User: What is the target, and where does the binder sit on it?

Model: It is a bacterial acylphosphatase, a small enzyme that hydrolyses acyl phosphates. The site combines two largely hydrophobic loops with basic side chains from the neighbouring helices.

User: Here is the target: MKEIKCKVSGKVQMVMFRDFVQRKARSLGLRGTVENLEDGSLEAVAQGKVEDLETLIEHLHKGPFLARVLRVDVSWREPNEEFQGFKIIY

And the starting design, an 87-residue minibinder: SKLDKVEEELDRLNRAVDEADLEGYREALERIIERAREAGMEETAERLKDFAEEVLPMPDEAQRKELLKMAIVVMREKLREARARLQ

This is the structural model for those sequences.
């Protein structure tokens, strides 16, 4: 089990991106959170199997239909605490 | 052309959005998705289908209309890109 912290840059807020991430993460059995950041980007933190985390990263590069993703910055790390479910932070 | 058919259905969606016609939105989106698949725009069609399933049941009409307007802009960009690849 590994953890990623992703920062997604581009036209990524107000385009239903957090709902998109939650849906994809839950379908992959991943745990974690997603939230909009004050600089206009989106941050996702996800925990699970490496293969599933890599699939989530592929989804982040595409985004939902309305989004325009310019960059996805990924940091891999060891999980410190296990999240319960996959939640949107408002 | 097959891309022209996609554009024709997109113009119908645009008119339905201007008229706030909910059944018009649904019908036009379904036709756009179908024509996009026929035109070889499979991934675009699938992503648009996901978008439609999330947006059409929204209770906030003003939010739904704004999101549909954004989708029209995005879809015109996808059409422009697709036409460029044929040249």
């Amino acid at each position: 089990m590994k953890e990623i912290k992703c920062k997604v840059s581009g036209k990524v807020q107000m385009v239903m991106f957090r709902d998109f991430v939650q849906r994809k993460a839950r379908s992959l059995g991943l745990r974690g959170t997603v939230e909009n950041l004050e600089d206009g980007s989106l941050e996702a933190v996800a925990q699970g199997k490496v293969e599933d985390l890599e699939t989530l990263i592929e989804h982040l590069h595409k985004g939902p239909f309305l989004a325009r993703v310019l960059r996805v910055d990924v940091s891999w790390r060891e999980p410190n605490e296990e999240f319960q479910g996959f939640k949107i932070i408002y | 052309s097959k891309l022209d058919k996609v554009e024709e259905e997109l113009d119908r969606l645009n008119r339905a959005v201007d008229e706030a016609d909910l059944e018009g939105y649904r019908e036009a989106l379904e036709r756009i998705i179908e024509r996009a698949r026929e035109a070889g725009m499979e991934e675009t069609a699938e992503r648009l289908k996901d978008f439609a399933e999330e947006v059409l049941p929204m209770p906030d009409e003003a939010q739904r209309k704004e999101l549909l307007k954004m989708a029209i802009v995005v879809m015109r960009e996808k059409l422009r890109e697709a036409r460029a690849r044929l040249q």

How do they meet?

Model: Binder helices 3 and 4 lie against Met16, Phe65 and Leu66 in the target's loops, with its Arg23, Lys24 and Lys62 nearby. Every structure and effect on binding here comes from computation, not experiment. Each candidate is compared with the parent sequence, the best design so far.

User: With E54H, would you expect a stronger or weaker binder?

Model: Stronger, by prediction. On binder helix 3, Glu54 touches the target's Met16 and forms a salt bridge with its Arg23. His54 simply rests against Arg23, and the binder's Asp50 takes over the bridge. Removing an acid near the target's Asp19 may also help. E54H joins the parent sequence.

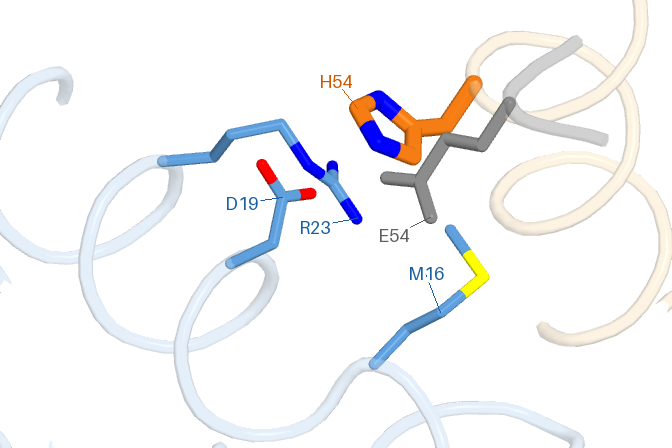
E54H with target Met16, Asp19 and Arg23; the old side chain is gray, the new one orange and the target's residues blue. Each close-up shows one of several predicted models, with close polar atoms joined by dashes; the text goes by what most predictions agree on, which may be fewer bonds.

User: What happens to binding in the M70V variant?

Model: It likely goes down. Position 70, on helix 4, touches the target's Leu66 with either side chain, but binder Val55 loses the target's Met16. Short, branched valine may fill this space less well. Met70 stays.

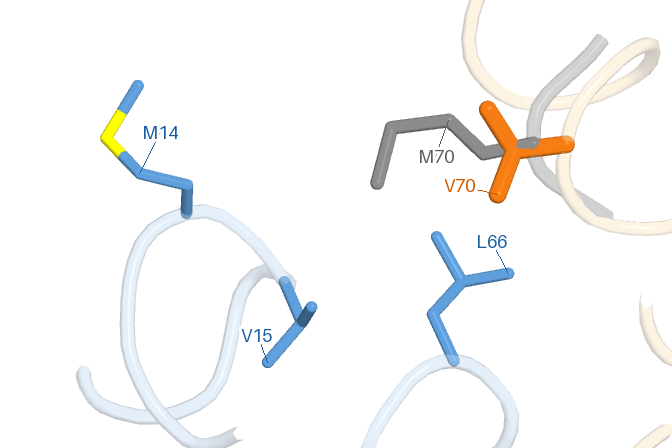
M70V with target Met14, Val15 and Leu66.

User: Does L48Y make the association more or less stable?

Model: Less stable, in the model. Tyr48 on helix 3 meets the target's Phe65 as leucine does, while binder Val55 again parts from Met16. The bulkier ring may shift the helix, so Leu48 is kept.

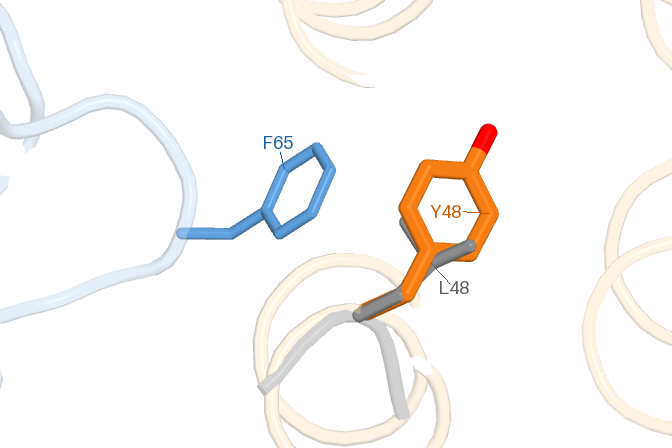
L48Y with target Phe65.

User: Should I worry about H54Y, or welcome it?

Model: Binding is predicted to worsen. Tyrosine keeps histidine's contact with the target's Arg23 and also reaches Met16. However, binder Val55 loses Met16, and binder Arg47 loses a hydrogen bond to the target's Gly63 backbone. The larger ring seems to gain its contact at its neighbours' expense. His54 remains.

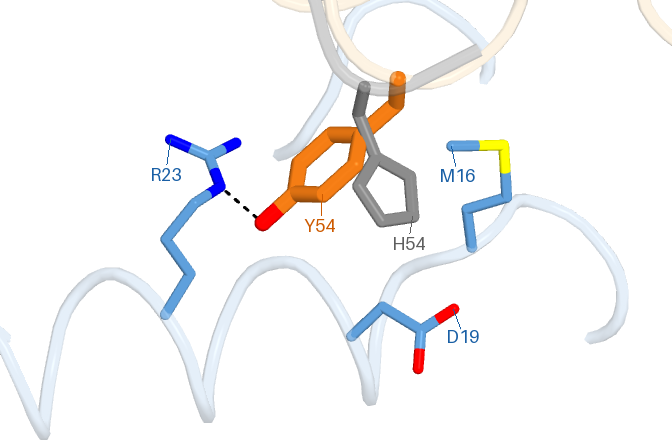
H54Y with target Met16, Asp19 and Arg23.

User: Would V6I together with M70R give a stronger or weaker binder?

Model: A stronger one is predicted. Position 6, on helix 1, has no lasting target contact before or after. Arg70 keeps methionine's contact with Leu66 and adds a hydrogen bond to the target's Met14 backbone, as suits a long side chain with a donor at its tip. Binder Arg47 also gains a bond to the Ala67 backbone, and binder Lys78 settles against Phe65. This candidate cannot divide the credit between the changes, and both enter the parent sequence.

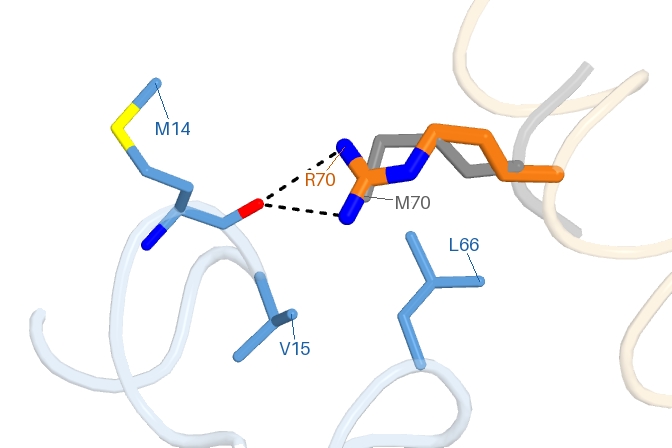
M70R with target Met14, Val15 and Leu66.

User: What does E46D do to binding?

Model: It likely stays put. Glu46 on helix 3 only grazes the target's Lys62, and the shorter aspartate makes no lasting contact, so there seems little to lose. The parent sequence keeps Glu46.

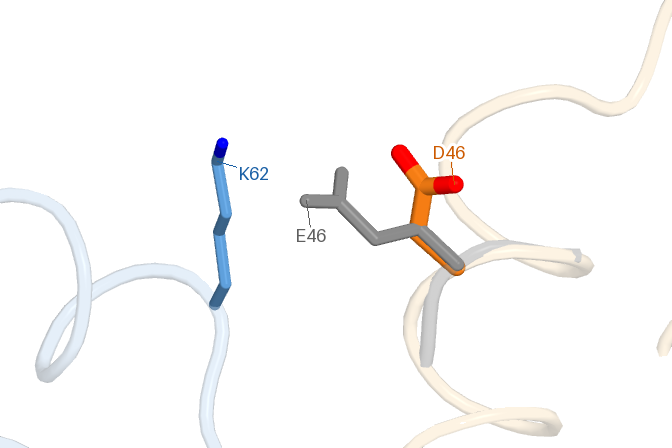
E46D with target Lys62.

User: How does R70E affect the stability of the complex?

Model: The complex is predicted to be less stable. Glu70 still touches the target's Leu66, but the hydrogen bond to Met14 disappears. A carboxylate cannot donate to a backbone carbonyl, which suggests that arginine's tip matters. Arg70 stays.

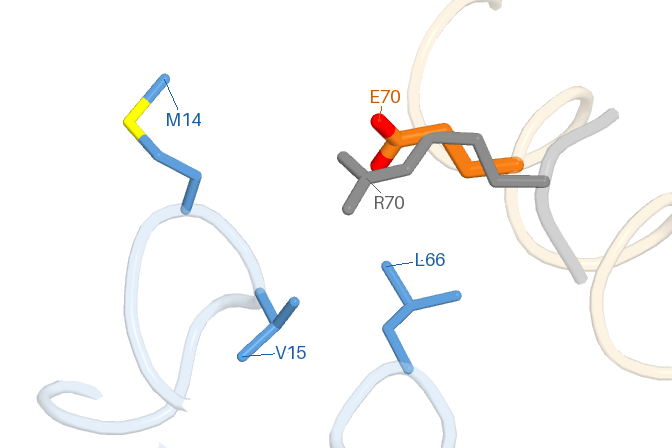
R70E with target Met14, Val15 and Leu66.

User: Is R47E with D50Q cause for concern or for hope?

Model: Binding is predicted to be far worse. On helix 3, Arg47 donates hydrogen bonds to the target's backbone at Lys62, Gly63, Pro64 and Ala67, while Asp50 pairs with Arg23 and Lys24. Glu47 gives up those backbone bonds, keeps Phe65, touches Phe20 and takes over the salt bridges. Gln50 merely leans on Arg23.

New bridges link binder Glu43 to Lys62 and binder Glu77 to Arg68, but binder Phe51 loses Phe65, His54 loses Arg23 and Leu67 loses Met16. Extra charge pairs apparently cannot repay the disturbed packing. Neither change is kept, and neither can be blamed alone.

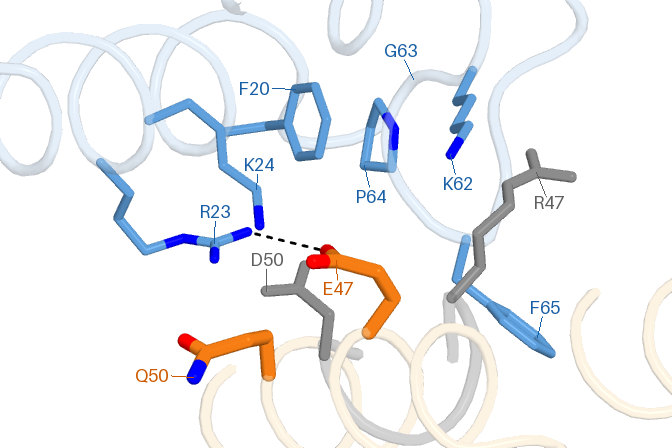
R47E and D50Q with target Phe20, Arg23, Lys24 and Lys62 through Phe65.

User: If H54E were made now, would the binder be stronger or weaker?

Model: Weaker, by prediction. Where histidine rests on the target's Arg23, glutamate forms a salt bridge with it and touches Met16. But it also sits near the target's negative Asp19, and binder Asp50 loses its own bridge to Arg23. Repulsion and competition between the acids are plausible costs. His54 is retained.

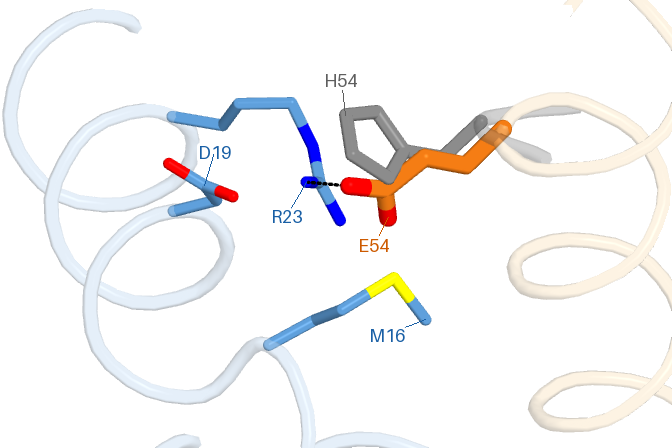
H54E with target Met16, Asp19 and Arg23.

User: What happens to binding with F51V and R70L?

Model: It likely drops sharply. In the parent sequence, Phe51 on helix 3 spans the target's Met16, Phe65 and Leu66, and Arg70 bonds to Met14. The candidate cannot be placed reliably on the target, so its contacts are unknown. Valine may leave a hollow, and leucine cannot make arginine's bond. Both changes are dropped.

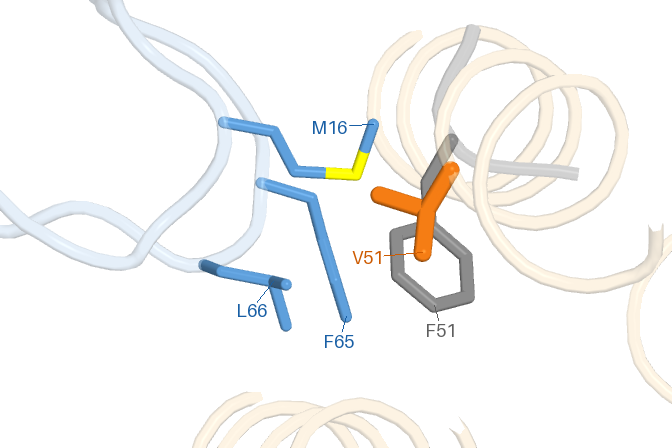
F51V with target Met16, Phe65 and Leu66.

User: Do M58T and R70L make the association more or less stable?

Model: Less stable, the model suggests. Met58, in a binder loop, brushes the target's Met16, whereas threonine has no persistent contact. Leu70 keeps Leu66 but lacks the Met14 bond, and binder Phe51 loses Met16. Neither change is adopted. The milder decline with Leu70 here hints that F51V contributes to the previous result.

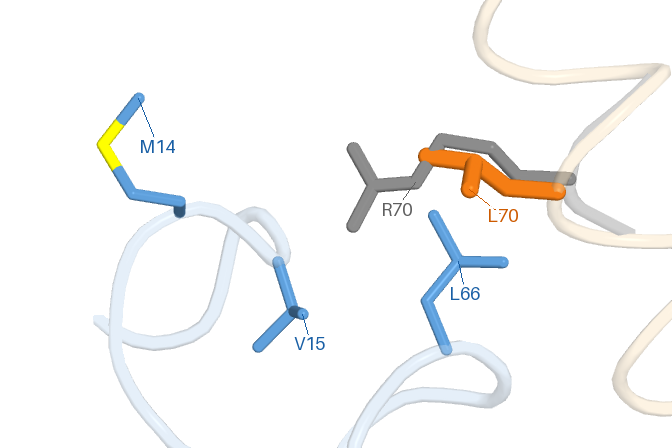
R70L with target Met14, Val15 and Leu66.

User: Should F51L with R70V worry me or encourage me?

Model: Much worse binding is predicted. Leu51 retains the target's Phe65 and Leu66 but no longer reaches Met16, which binder Val55 also loses. Val70 touches Leu66 without bonding to Met14. Together, the smaller side chains seem to loosen the hold on that loop. The parent sequence stands.

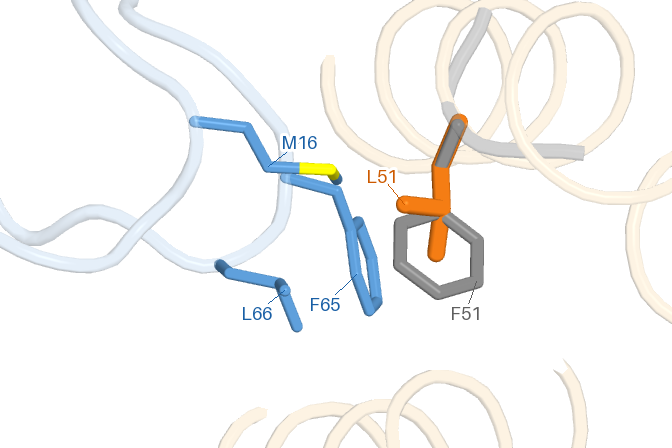
F51L with target Met16, Phe65 and Leu66.

User: Would you call the R70W candidate a stronger or weaker binder?

Model: Weaker, as modelled. Tryptophan keeps the target's Leu66 and adds Val15, but forfeits the Met14 hydrogen bond. Added hydrophobic contact evidently does not replace what arginine offers, so Arg70 stays.

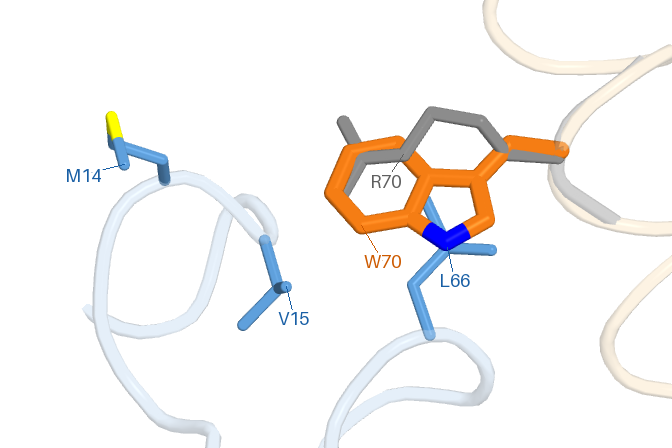
R70W with target Met14, Val15 and Leu66.

User: Where does binding go with F51R and H54W?

Model: It likely falls a long way. The parent sequence has Phe51 among the target's Met16, Phe65 and Leu66, and His54 against Arg23. No dependable binding arrangement emerges for the candidate. Burying a charge in that hydrophobic patch could be costly, and tryptophan may crowd its neighbours, but the effects cannot be separated. Neither is kept.

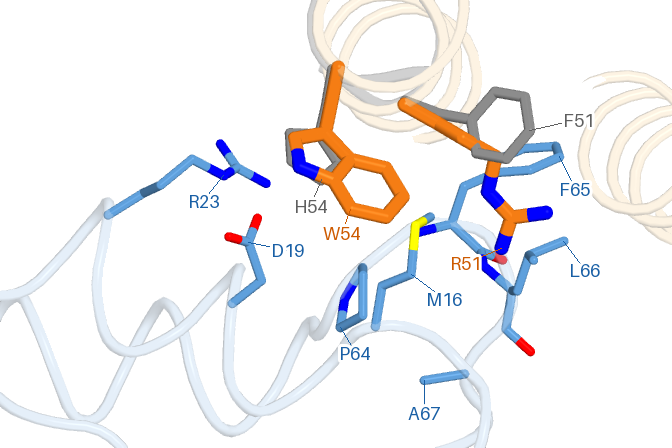
F51R and H54W laid onto the parent sequence's pose, with target Met16, Asp19, Arg23 and Pro64 through Ala67.

User: Does L48I alter how stable the association is?

Model: Yes, it is predicted to become less stable. Both side chains touch the target's Phe65, so the contacts do not explain it. Isoleucine's branching near the backbone may suit the helix less well. Leu48 remains.

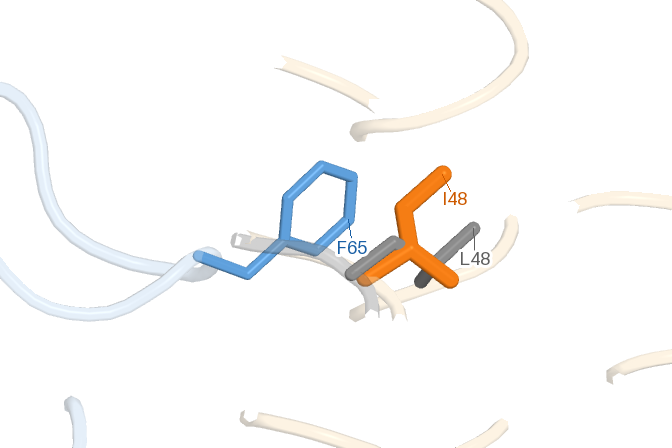
L48I with target Phe65.

User: Is D50E with A71M anything to worry about, or a help?

Model: Binding is expected to worsen. Glu50 preserves aspartate's bridges to the target's Arg23 and Lys24 and adds Phe20, while Met71 on helix 4 touches Phe65 as alanine does. The contacts give no clear cause, though the longer side chains may fit less comfortably. Neither is carried forward.

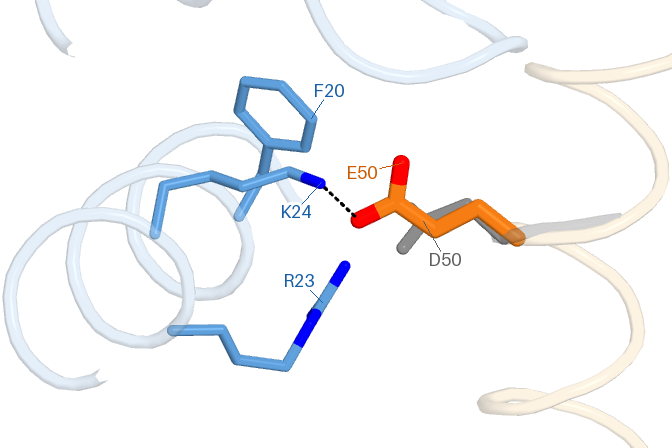
D50E with target Phe20, Arg23 and Lys24.

User: Would R47Q make a stronger or weaker binder?

Model: Neither; predicted binding is comparable. Glutamine still lies against the target's Phe65 and bonds to the backbone of Lys62 and Gly63, though no longer to Pro64 or Ala67. A neutral donor therefore seems sufficient. With no clear gain, Arg47 stays.

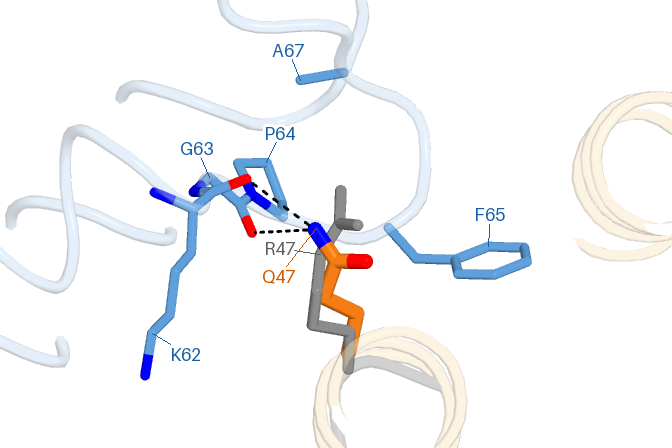
R47Q with target Lys62, Gly63, Pro64, Phe65 and Ala67.

User: Which design is best overall?

Model: The one carrying V6I, E54H and M70R, which is predicted to bind far better than the start and has a confidently modelled interface: SKLDKIEEELDRLNRAVDEADLEGYREALERIIERAREAGMEETAERLKDFAEHVLPMPDEAQRKELLKRAIVVMREKLREARARLQ

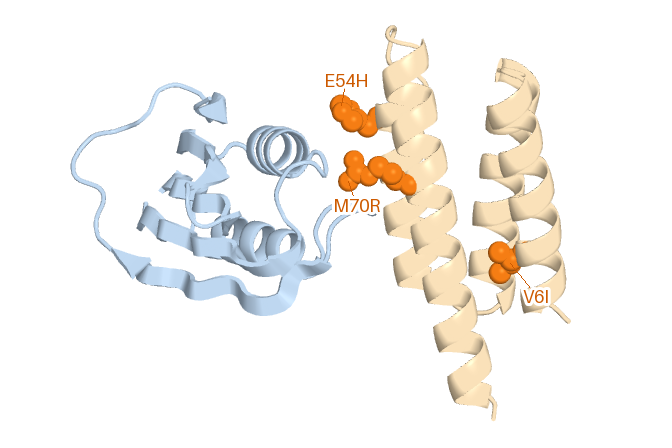
The whole final complex, with the target pale blue, the binder pale orange and side chains that differ from the start as orange spheres.

User: So what does this target want from a binder?

Model: The predictions favor close hydrophobic packing around its Met16, Phe65 and Leu66. Binder Phe51 spans that patch, and every candidate replacing it fares far worse, though always alongside another change. Leu48, Ala71, Val74, Met75 and Lys78 surround Phe65, while Val55 and Leu67 cover Met16. At 48, leucine is preferred to tyrosine or isoleucine.

Around that core, the predictions favor hydrogen-bond donors for the target's loop backbones: arginine at binder position 70, and arginine or glutamine at 47. They also favor Asp50 facing the target's Arg23 and Lys24, with histidine beside it at 54.

They argue against an acid or tyrosine at 54, an acid or purely hydrophobic side chain at 70, and a small or charged residue at 51. Extra contacts and salt bridges bring no predicted benefit when the existing packing and backbone bonds are lost in exchange.